# Shaping a minibinder against a UPF0102 protein

The starting design is a 65-residue minibinder whose first helix lies across the target, with a loop and a second helix adding contacts at one edge. The target is the UPF0102 protein QS721_08475 from Endozoicomonadaceae. Every structure and every effect on binding here is computed, not measured.

Target sequence: MPWTLRKINHQGEKAEKSALQYLKKQGLKFLSKNFACTYGELDLIMLDSDTLTFIEVRFRSKSRFGSPAESITQSKMKKIRMAANIFLQHNSQHKRRFCRFDAVTITHDDDSNQNRLQWTKGAF

Starting binder: MTKEEKKRKKILELAFIAVSLYLSAGAQIRLSFKEPGNEIYLKNAKQNLKDFIETMEALIKELEE

Folding the sequences together gives this model.
């Protein structure tokens, strides 16, 4: 793995911005980003109509690591669910909503210098 | 942490996970009504409900001990 931490952080920030802009164009309302607590982190928190939606954003190069379909681990899912619960404790106006956990994967093809965005609703 | 503190933490974590599984299954069921040709939403909701049942059983077991 020849990546630097600085390059990974920059691409992750660009991926989050791209996901946010895309989801806003799809009609989701932005609530919060990069919410952190002792259990874990939430990348994007948005409303899809009346559904509280927690979005995990992933960035991958097509010419590196695993398949584009690589799943979020069970350990990561648990951390996201625990962090979502802490968010709800701090934002009681949302306590009666259904919660949805989505994934947005942005895959960069280094050969074509193009990005593809895949939004998986209700991924877990 | 003491053994008792670890047990209390596990109980709360199981309760939090159960709530999130229930709520996300509900959201997935609603997606299935909006997109009725997409069978993955109900499949995911069924899995979350199965995991909810298992989590509730684990929670009851921790409370009994």

The binder's E13, F16, I17, S20 and L21 meet a target helix carrying R81, M82 and N85. Further along, L23, S24 and A27 lie against the target's F98 to F101, while R30 forms a salt bridge with its D50. Each candidate is made from, and compared with, the working design, meaning the best one so far.

## 1. Positions 20 and 30

Do S to N at position 20 and R to K at position 30 improve binding? No, the prediction is a large regression.

The binder's N20 still hydrogen-bonds to the target's R81 and adds packing on F101, but loses a backbone hydrogen bond to R81. K30 keeps arginine's polar contacts but leaves the target's F98. These modest shifts hardly explain so large a drop.

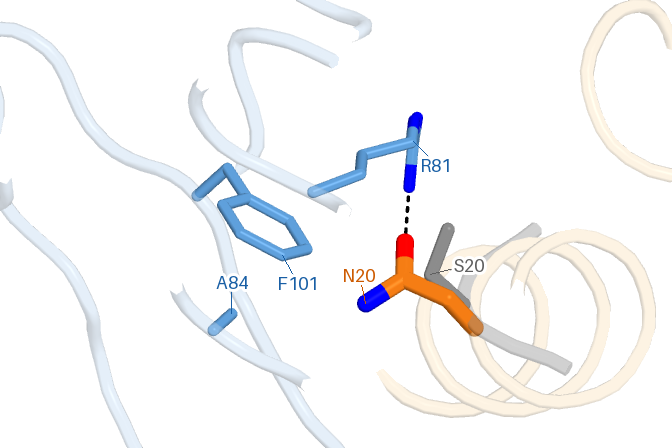
S to N at position 20 beside the target's R81, A84 and F101, with the old side chain gray, the new one orange and target residues blue. Here and below, any dashes link polar atoms that lie close in one sampled model; the discussion ignores those that don't recur across predictions.

## 2. Positions 19 and 30

Would V to N at position 19 with R to K at position 30 mature affinity? Yes, predicted affinity rises.

Valine had no steady contact, whereas asparagine's amide hydrogen-bonds to the target's N85. K30 holds the target's D50, T51 and F98 as arginine did. Since lysine is tolerated here, N20 becomes the likelier cause of the previous loss. Both substitutions enter the working design.

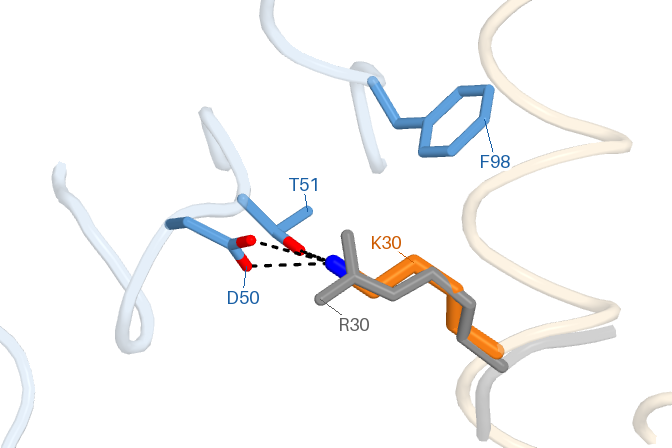
R to K at position 30, with the target's D50, T51 and F98.

## 3. Positions 21 and 34

If the working design acquires L to Y at position 21 and K to R at position 34, which way does binding move? Upward, the model predicts.

Y21 packs on the target's R81, as leucine did. Lysine 34 had no steady partner, but arginine forms a salt bridge with the target's D48, despite the positive R100 and K121 nearby. The binder's L23 also gains a backbone hydrogen bond with the target's C99. The new bonds plausibly contribute, and both substitutions are carried forward.

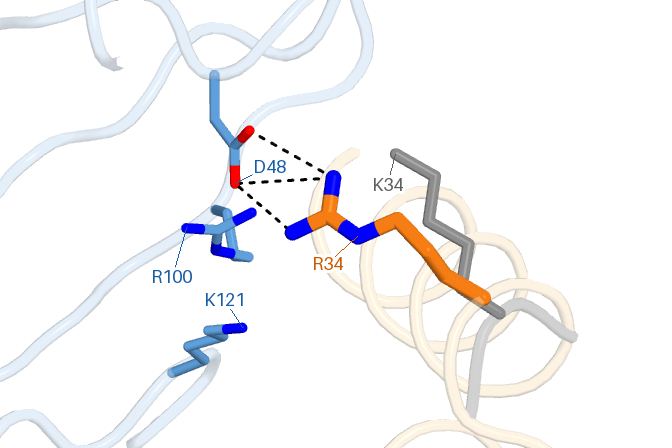
K to R at position 34, with the target's D48, R100 and K121.

## 4. Positions 17 and 41

Would I to W at position 17 and Y to D at position 41 help or hurt? They are predicted to hurt badly.

Isoleucine packed on the target's K78 and M82, and tyrosine on its K121. The candidate has no reliable binding position, so its contacts are unknown. Tryptophan may be too bulky, though the aspartate could also be responsible.

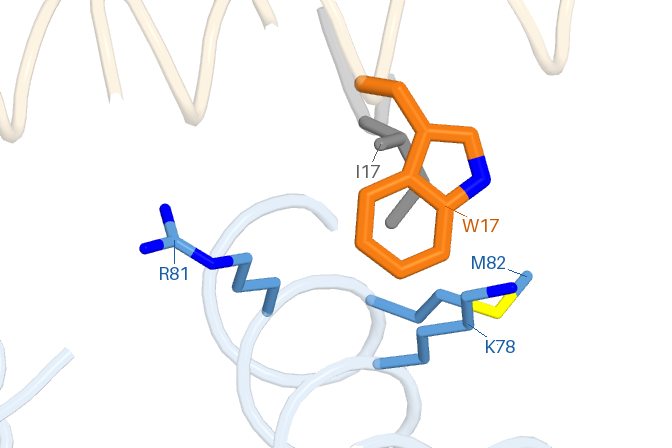
I to W at position 17, with the target's K78, R81 and M82.

## 5. Positions 22 and 27

Do Y to F at position 22 and A to D at position 27 damage binding? They do, severely, in the prediction.

Y22 only grazed the target's F98, while A27 packed on R100. The model cannot place this candidate with confidence. Forcing a larger, charged group into alanine's space seems more disruptive than removing tyrosine's hydroxyl, but neither is tested alone.

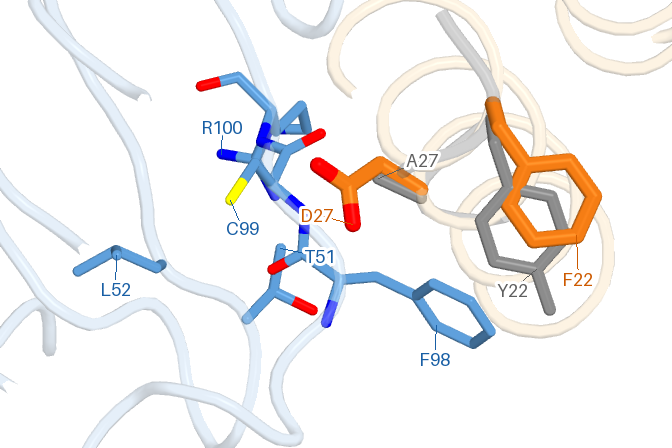
A to D at position 27 and Y to F at position 22, laid onto the earlier design's pose, with the target's T51, L52, F98, C99 and R100.

## 6. Positions 16 and 44

What is the likely effect of F to M at position 16 and N to K at position 44? No real change in predicted binding.

Methionine keeps the target's N85 but trades M82 and Q89 for Y39. Where N44 brushed the target's G122, lysine hydrogen-bonds to the backbone of K121 and G122. Gains and losses may cancel, and the working design stands.

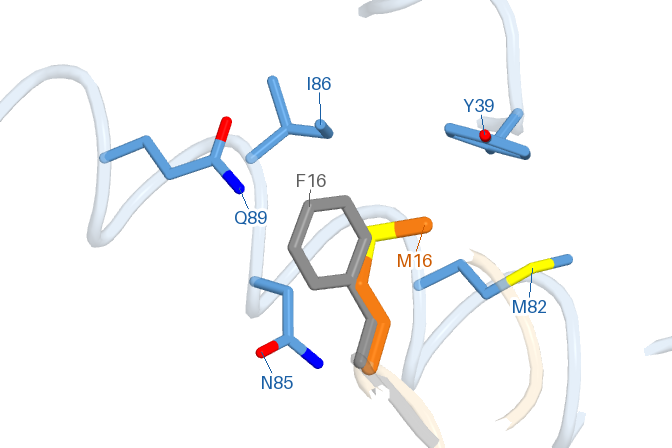
F to M at position 16, with the target's Y39, M82, N85, I86 and Q89.

## 7. Positions 17 and 27

Do I to L at position 17 and A to G at position 27 improve binding? Yes, the model shows an improvement.

Leucine adds the target's R81 to the packing on K78 and M82. Glycine gives up alanine's packing on R100 and only skims the surface. The binder's S20 and S24 each lose a hydrogen bond to R81, but S20 gains the target's F101 and S24 bonds to the backbone of F124. Y22 now packs on F98, so the helix may be seated more snugly. Both substitutions are kept.

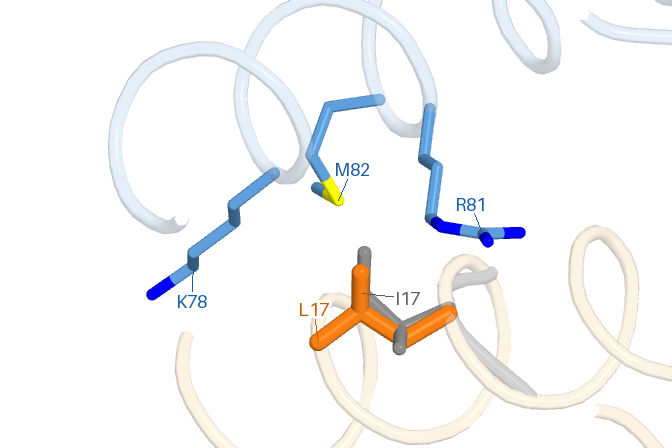
I to L at position 17, with the target's K78, R81 and M82.

## 8. Positions 13 and 16

Would E to D at position 13 with F to I at position 16 mature affinity? No, predicted affinity erodes.

The shorter aspartate loses glutamate's salt bridge with the target's K78 and hydrogen-bonds to Y39 instead. Isoleucine keeps the target's M82 and N85 but misses I86 and Q89, which the ring covered. Reduced reach at either position could be the cost.

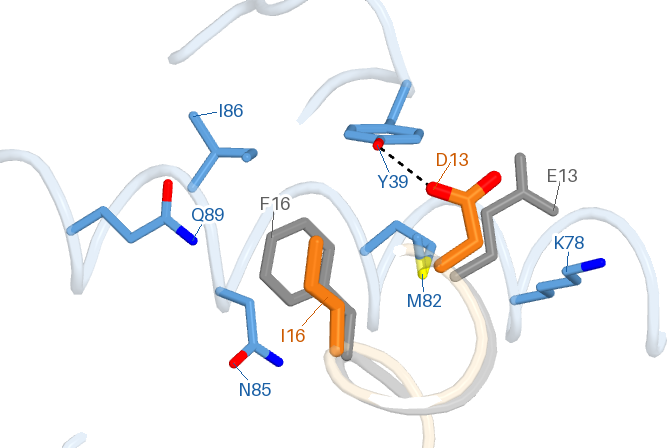
F to I at position 16 and E to D at position 13, with the target's Y39, K78, M82, N85, I86 and Q89.

## 9. Positions 13 and 27

With E to L at position 13 and G to S at position 27, which way does binding move? Sharply downward, by prediction.

No trustworthy pose emerges. Leucine cannot replace glutamate's salt bridge with the target's K78, and serine adds a polar group where glycine skimmed T51 and F98 to R100. Either could be at fault.

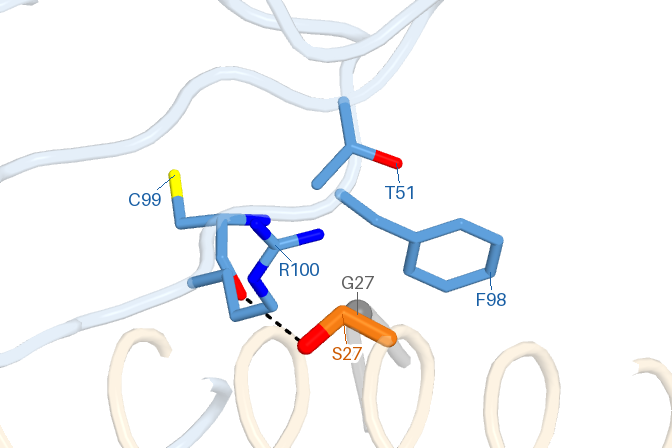
G to S at position 27, with the target's T51, F98, C99 and R100.

## 10. Positions 23 and 30

Would L to K at position 23 and K to F at position 30 help or hurt? Neither, really, as modelled.

K23 preserves leucine's contacts with the target's F98 and C99, packs on L88, and hydrogen-bonds to the backbone of K95 and R97. Its long carbon chain can apparently stand in for leucine. F30 swaps the bonds to the target's D50 and T51 for packing on F98. Neither substitution is adopted.

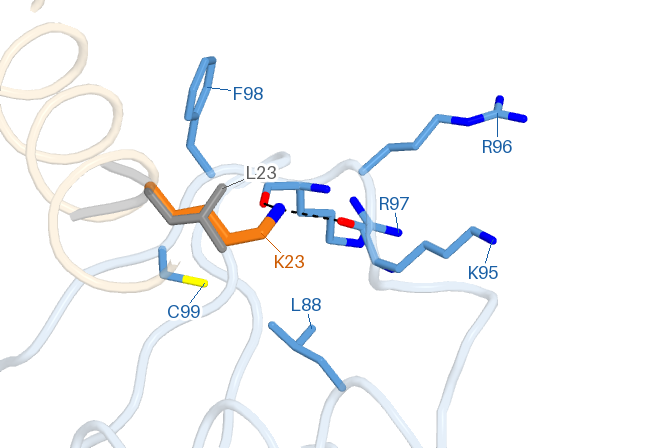
L to K at position 23, with the target's L88, K95, R96, R97, F98 and C99.

## 11. Positions 31 and 41

Do L to M at position 31 and Y to L at position 41 damage binding? They don't; predicted binding is stable.

Methionine packs on the target's R100 and K121 just as leucine did. L41 only brushes K121, suggesting that tyrosine's packing there is dispensable. The working design is unchanged.

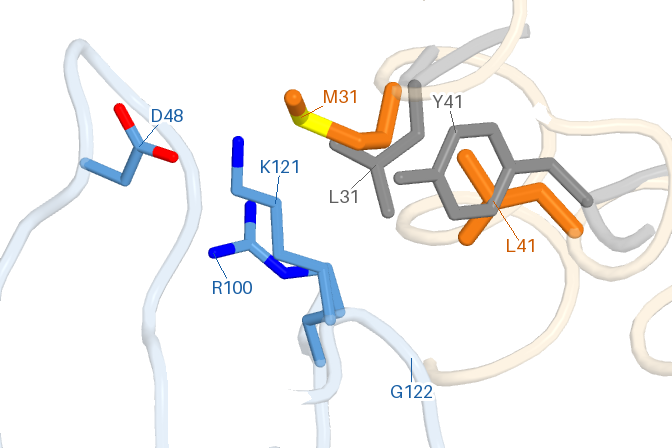
L to M at position 31 and Y to L at position 41, with the target's D48, R100, K121 and G122.

## 12. Positions 17 and 24

What is the likely effect of L to F at position 17 and S to R at position 24? A large loss in predicted binding.

F17 loses leucine's packing on the target's K78, R81 and M82, making only glancing contacts. R24 drops serine's bond to the target's F124 and puts positive charge beside R81. The binder's E13 and F16 also leave the target's M82, as though added bulk lifts that end of the helix.

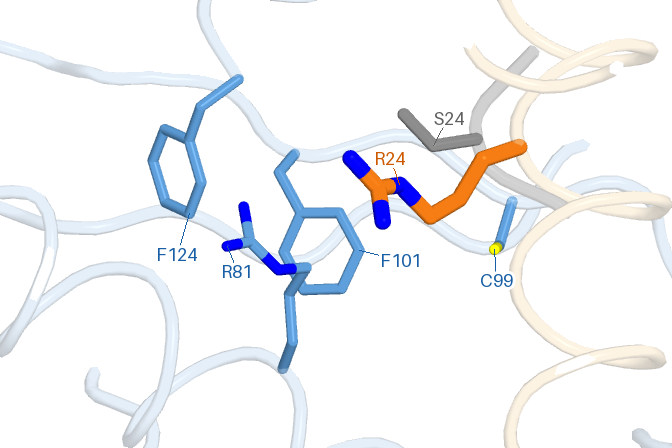
S to R at position 24, with the target's R81, C99, F101 and F124.

## 13. Positions 17 and 19

Do L to R at position 17 and N to H at position 19 improve binding? No, a regression is predicted.

Histidine retains the hydrogen bond to the target's N85. Arginine loses the packing on R81 and M82 and sits against the like-charged K78, making it the more probable culprit.

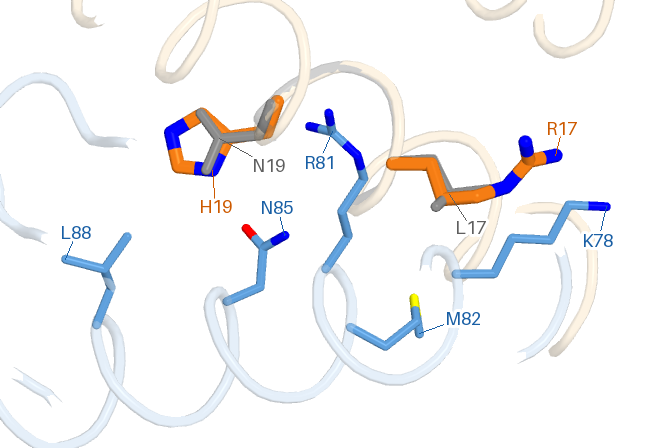
L to R at position 17 and N to H at position 19, with the target's K78, R81, M82, N85 and L88.

## 14. Positions 20 and 31

Would S to R at position 20 with L to I at position 31 mature affinity? No, computed affinity falls steeply.

R20 hydrogen-bonds to the target's N85 instead of R81 and leaves F101. I31 keeps the target's K121 but loses R100, and the binder's F16 loses much of its packing. Together with the asparagine result, this suggests position 20 has little room beyond serine.

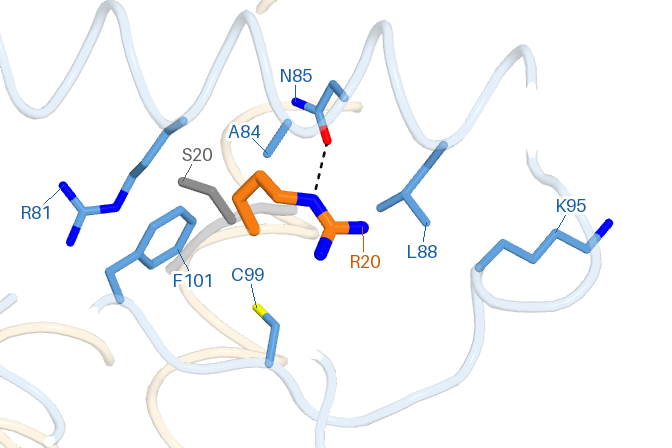
S to R at position 20, with the target's R81, A84, N85, L88, K95, C99 and F101.

## 15. Positions 30 and 41

Given K to L at position 30 and Y to L at position 41, which way does binding move? Probably nowhere; the prediction stays flat.

L30 exchanges the bonds to the target's D50 and T51 for packing on F98, and L41 again makes only light contact. Hydrophobic packing seems a fair substitute for this salt bridge. The working design stays as it is.

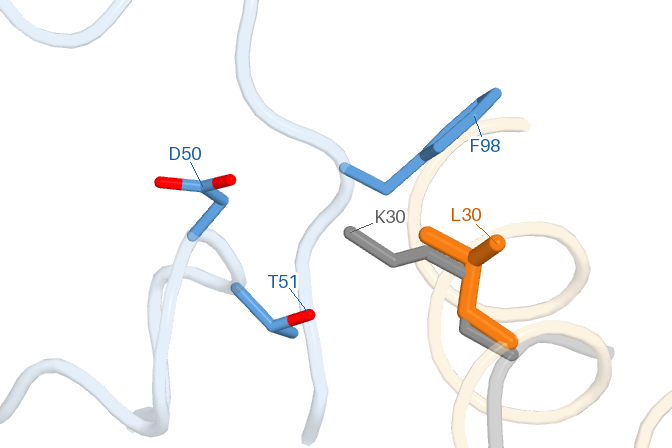
K to L at position 30, with the target's D50, T51 and F98.

## 16. Positions 23 and 26

Would L to Y at position 23 and G to V at position 26 help or hurt? The model says they hurt greatly.

Y23 still packs on the target's C99 but loses the backbone bond to it and the packing on F98. V26 presses on F98, which glycine only grazed, while the binder's Y22 loses that ring. The larger side chains may hold the helix away from the target.

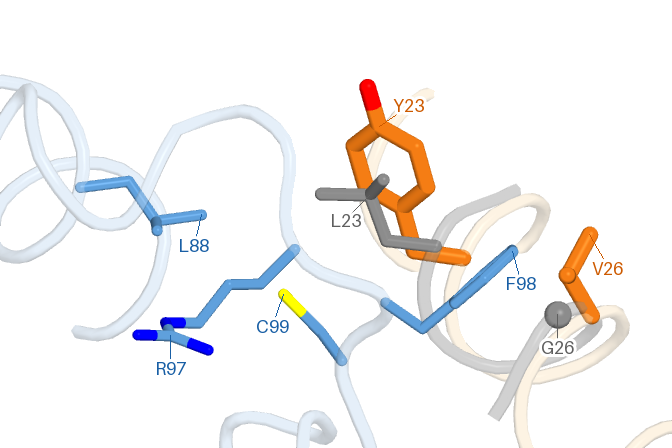
L to Y at position 23 and G to V at position 26, with the target's L88, R97, F98 and C99.

## 17. Positions 24 and 26

Do S to I at position 24 and G to Y at position 26 damage binding? They do; predicted binding suffers heavily.

The model finds no convincing placement. Isoleucine lacks a hydroxyl to bond with the backbone of the target's F124, and tyrosine puts a ring where glycine lay beside F98. Crowding at either site is plausible.

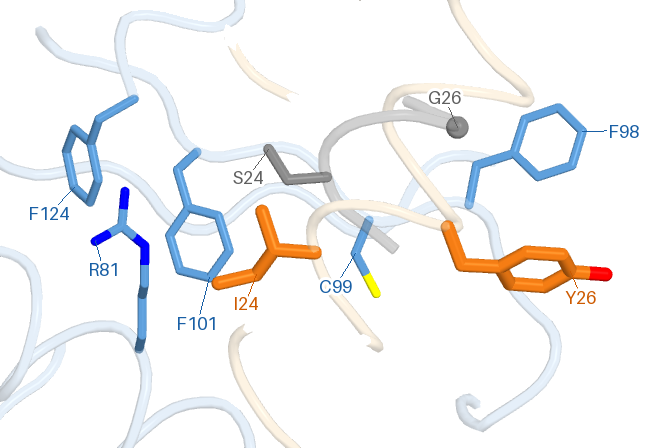
S to I at position 24 and G to Y at position 26, with the target's R81, F98, C99, F101 and F124.

## What this target wants

The best design is candidate 7, which carries L17, N19, Y21, G27, K30 and R34. It has a confidently modelled interface and is predicted to bind far better than the start.

Final binder: MTKEEKKRKKILELAFLANSYYLSAGGQIKLSFREPGNEIYLKNAKQNLKDFIETMEALIKELEE

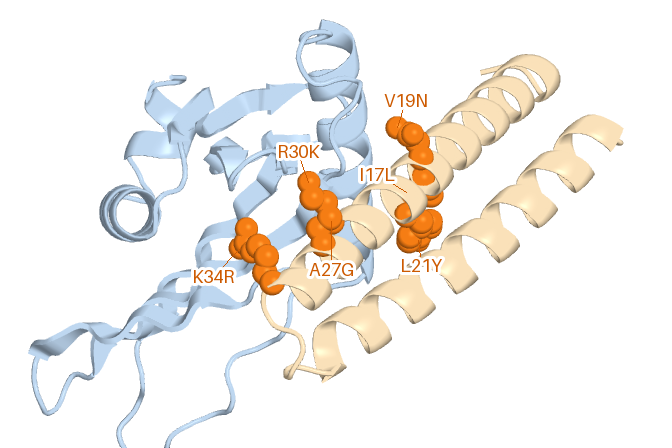
The final complex, with the target pale blue, the binder pale orange and the side chains that differ from the start as orange spheres.

Because substitutions come in pairs, preferences at single positions are inferences. The predictions favor a first helix with a low profile at its center: serine at binder positions 20 and 24, and glycine at 26 and 27. Every candidate that enlarges one of these fares far worse.

Around that center, they favor hydrophobic packing from F16 and L17 on the target's M82 and its neighbors, and a leucine or similarly slender chain at 23 against its F98 and C99. The favored polar pairs are the binder's E13 with the target's K78, N19 with N85, and R34 with D48. Binder positions 30 and 31 tolerate some variety, as does 41, where leucine can replace tyrosine.

The predictions argue against aromatic rings at binder position 17, tyrosine at 23, and arginine at 17, 20 or 24, where it faces the target's positive K78 or R81.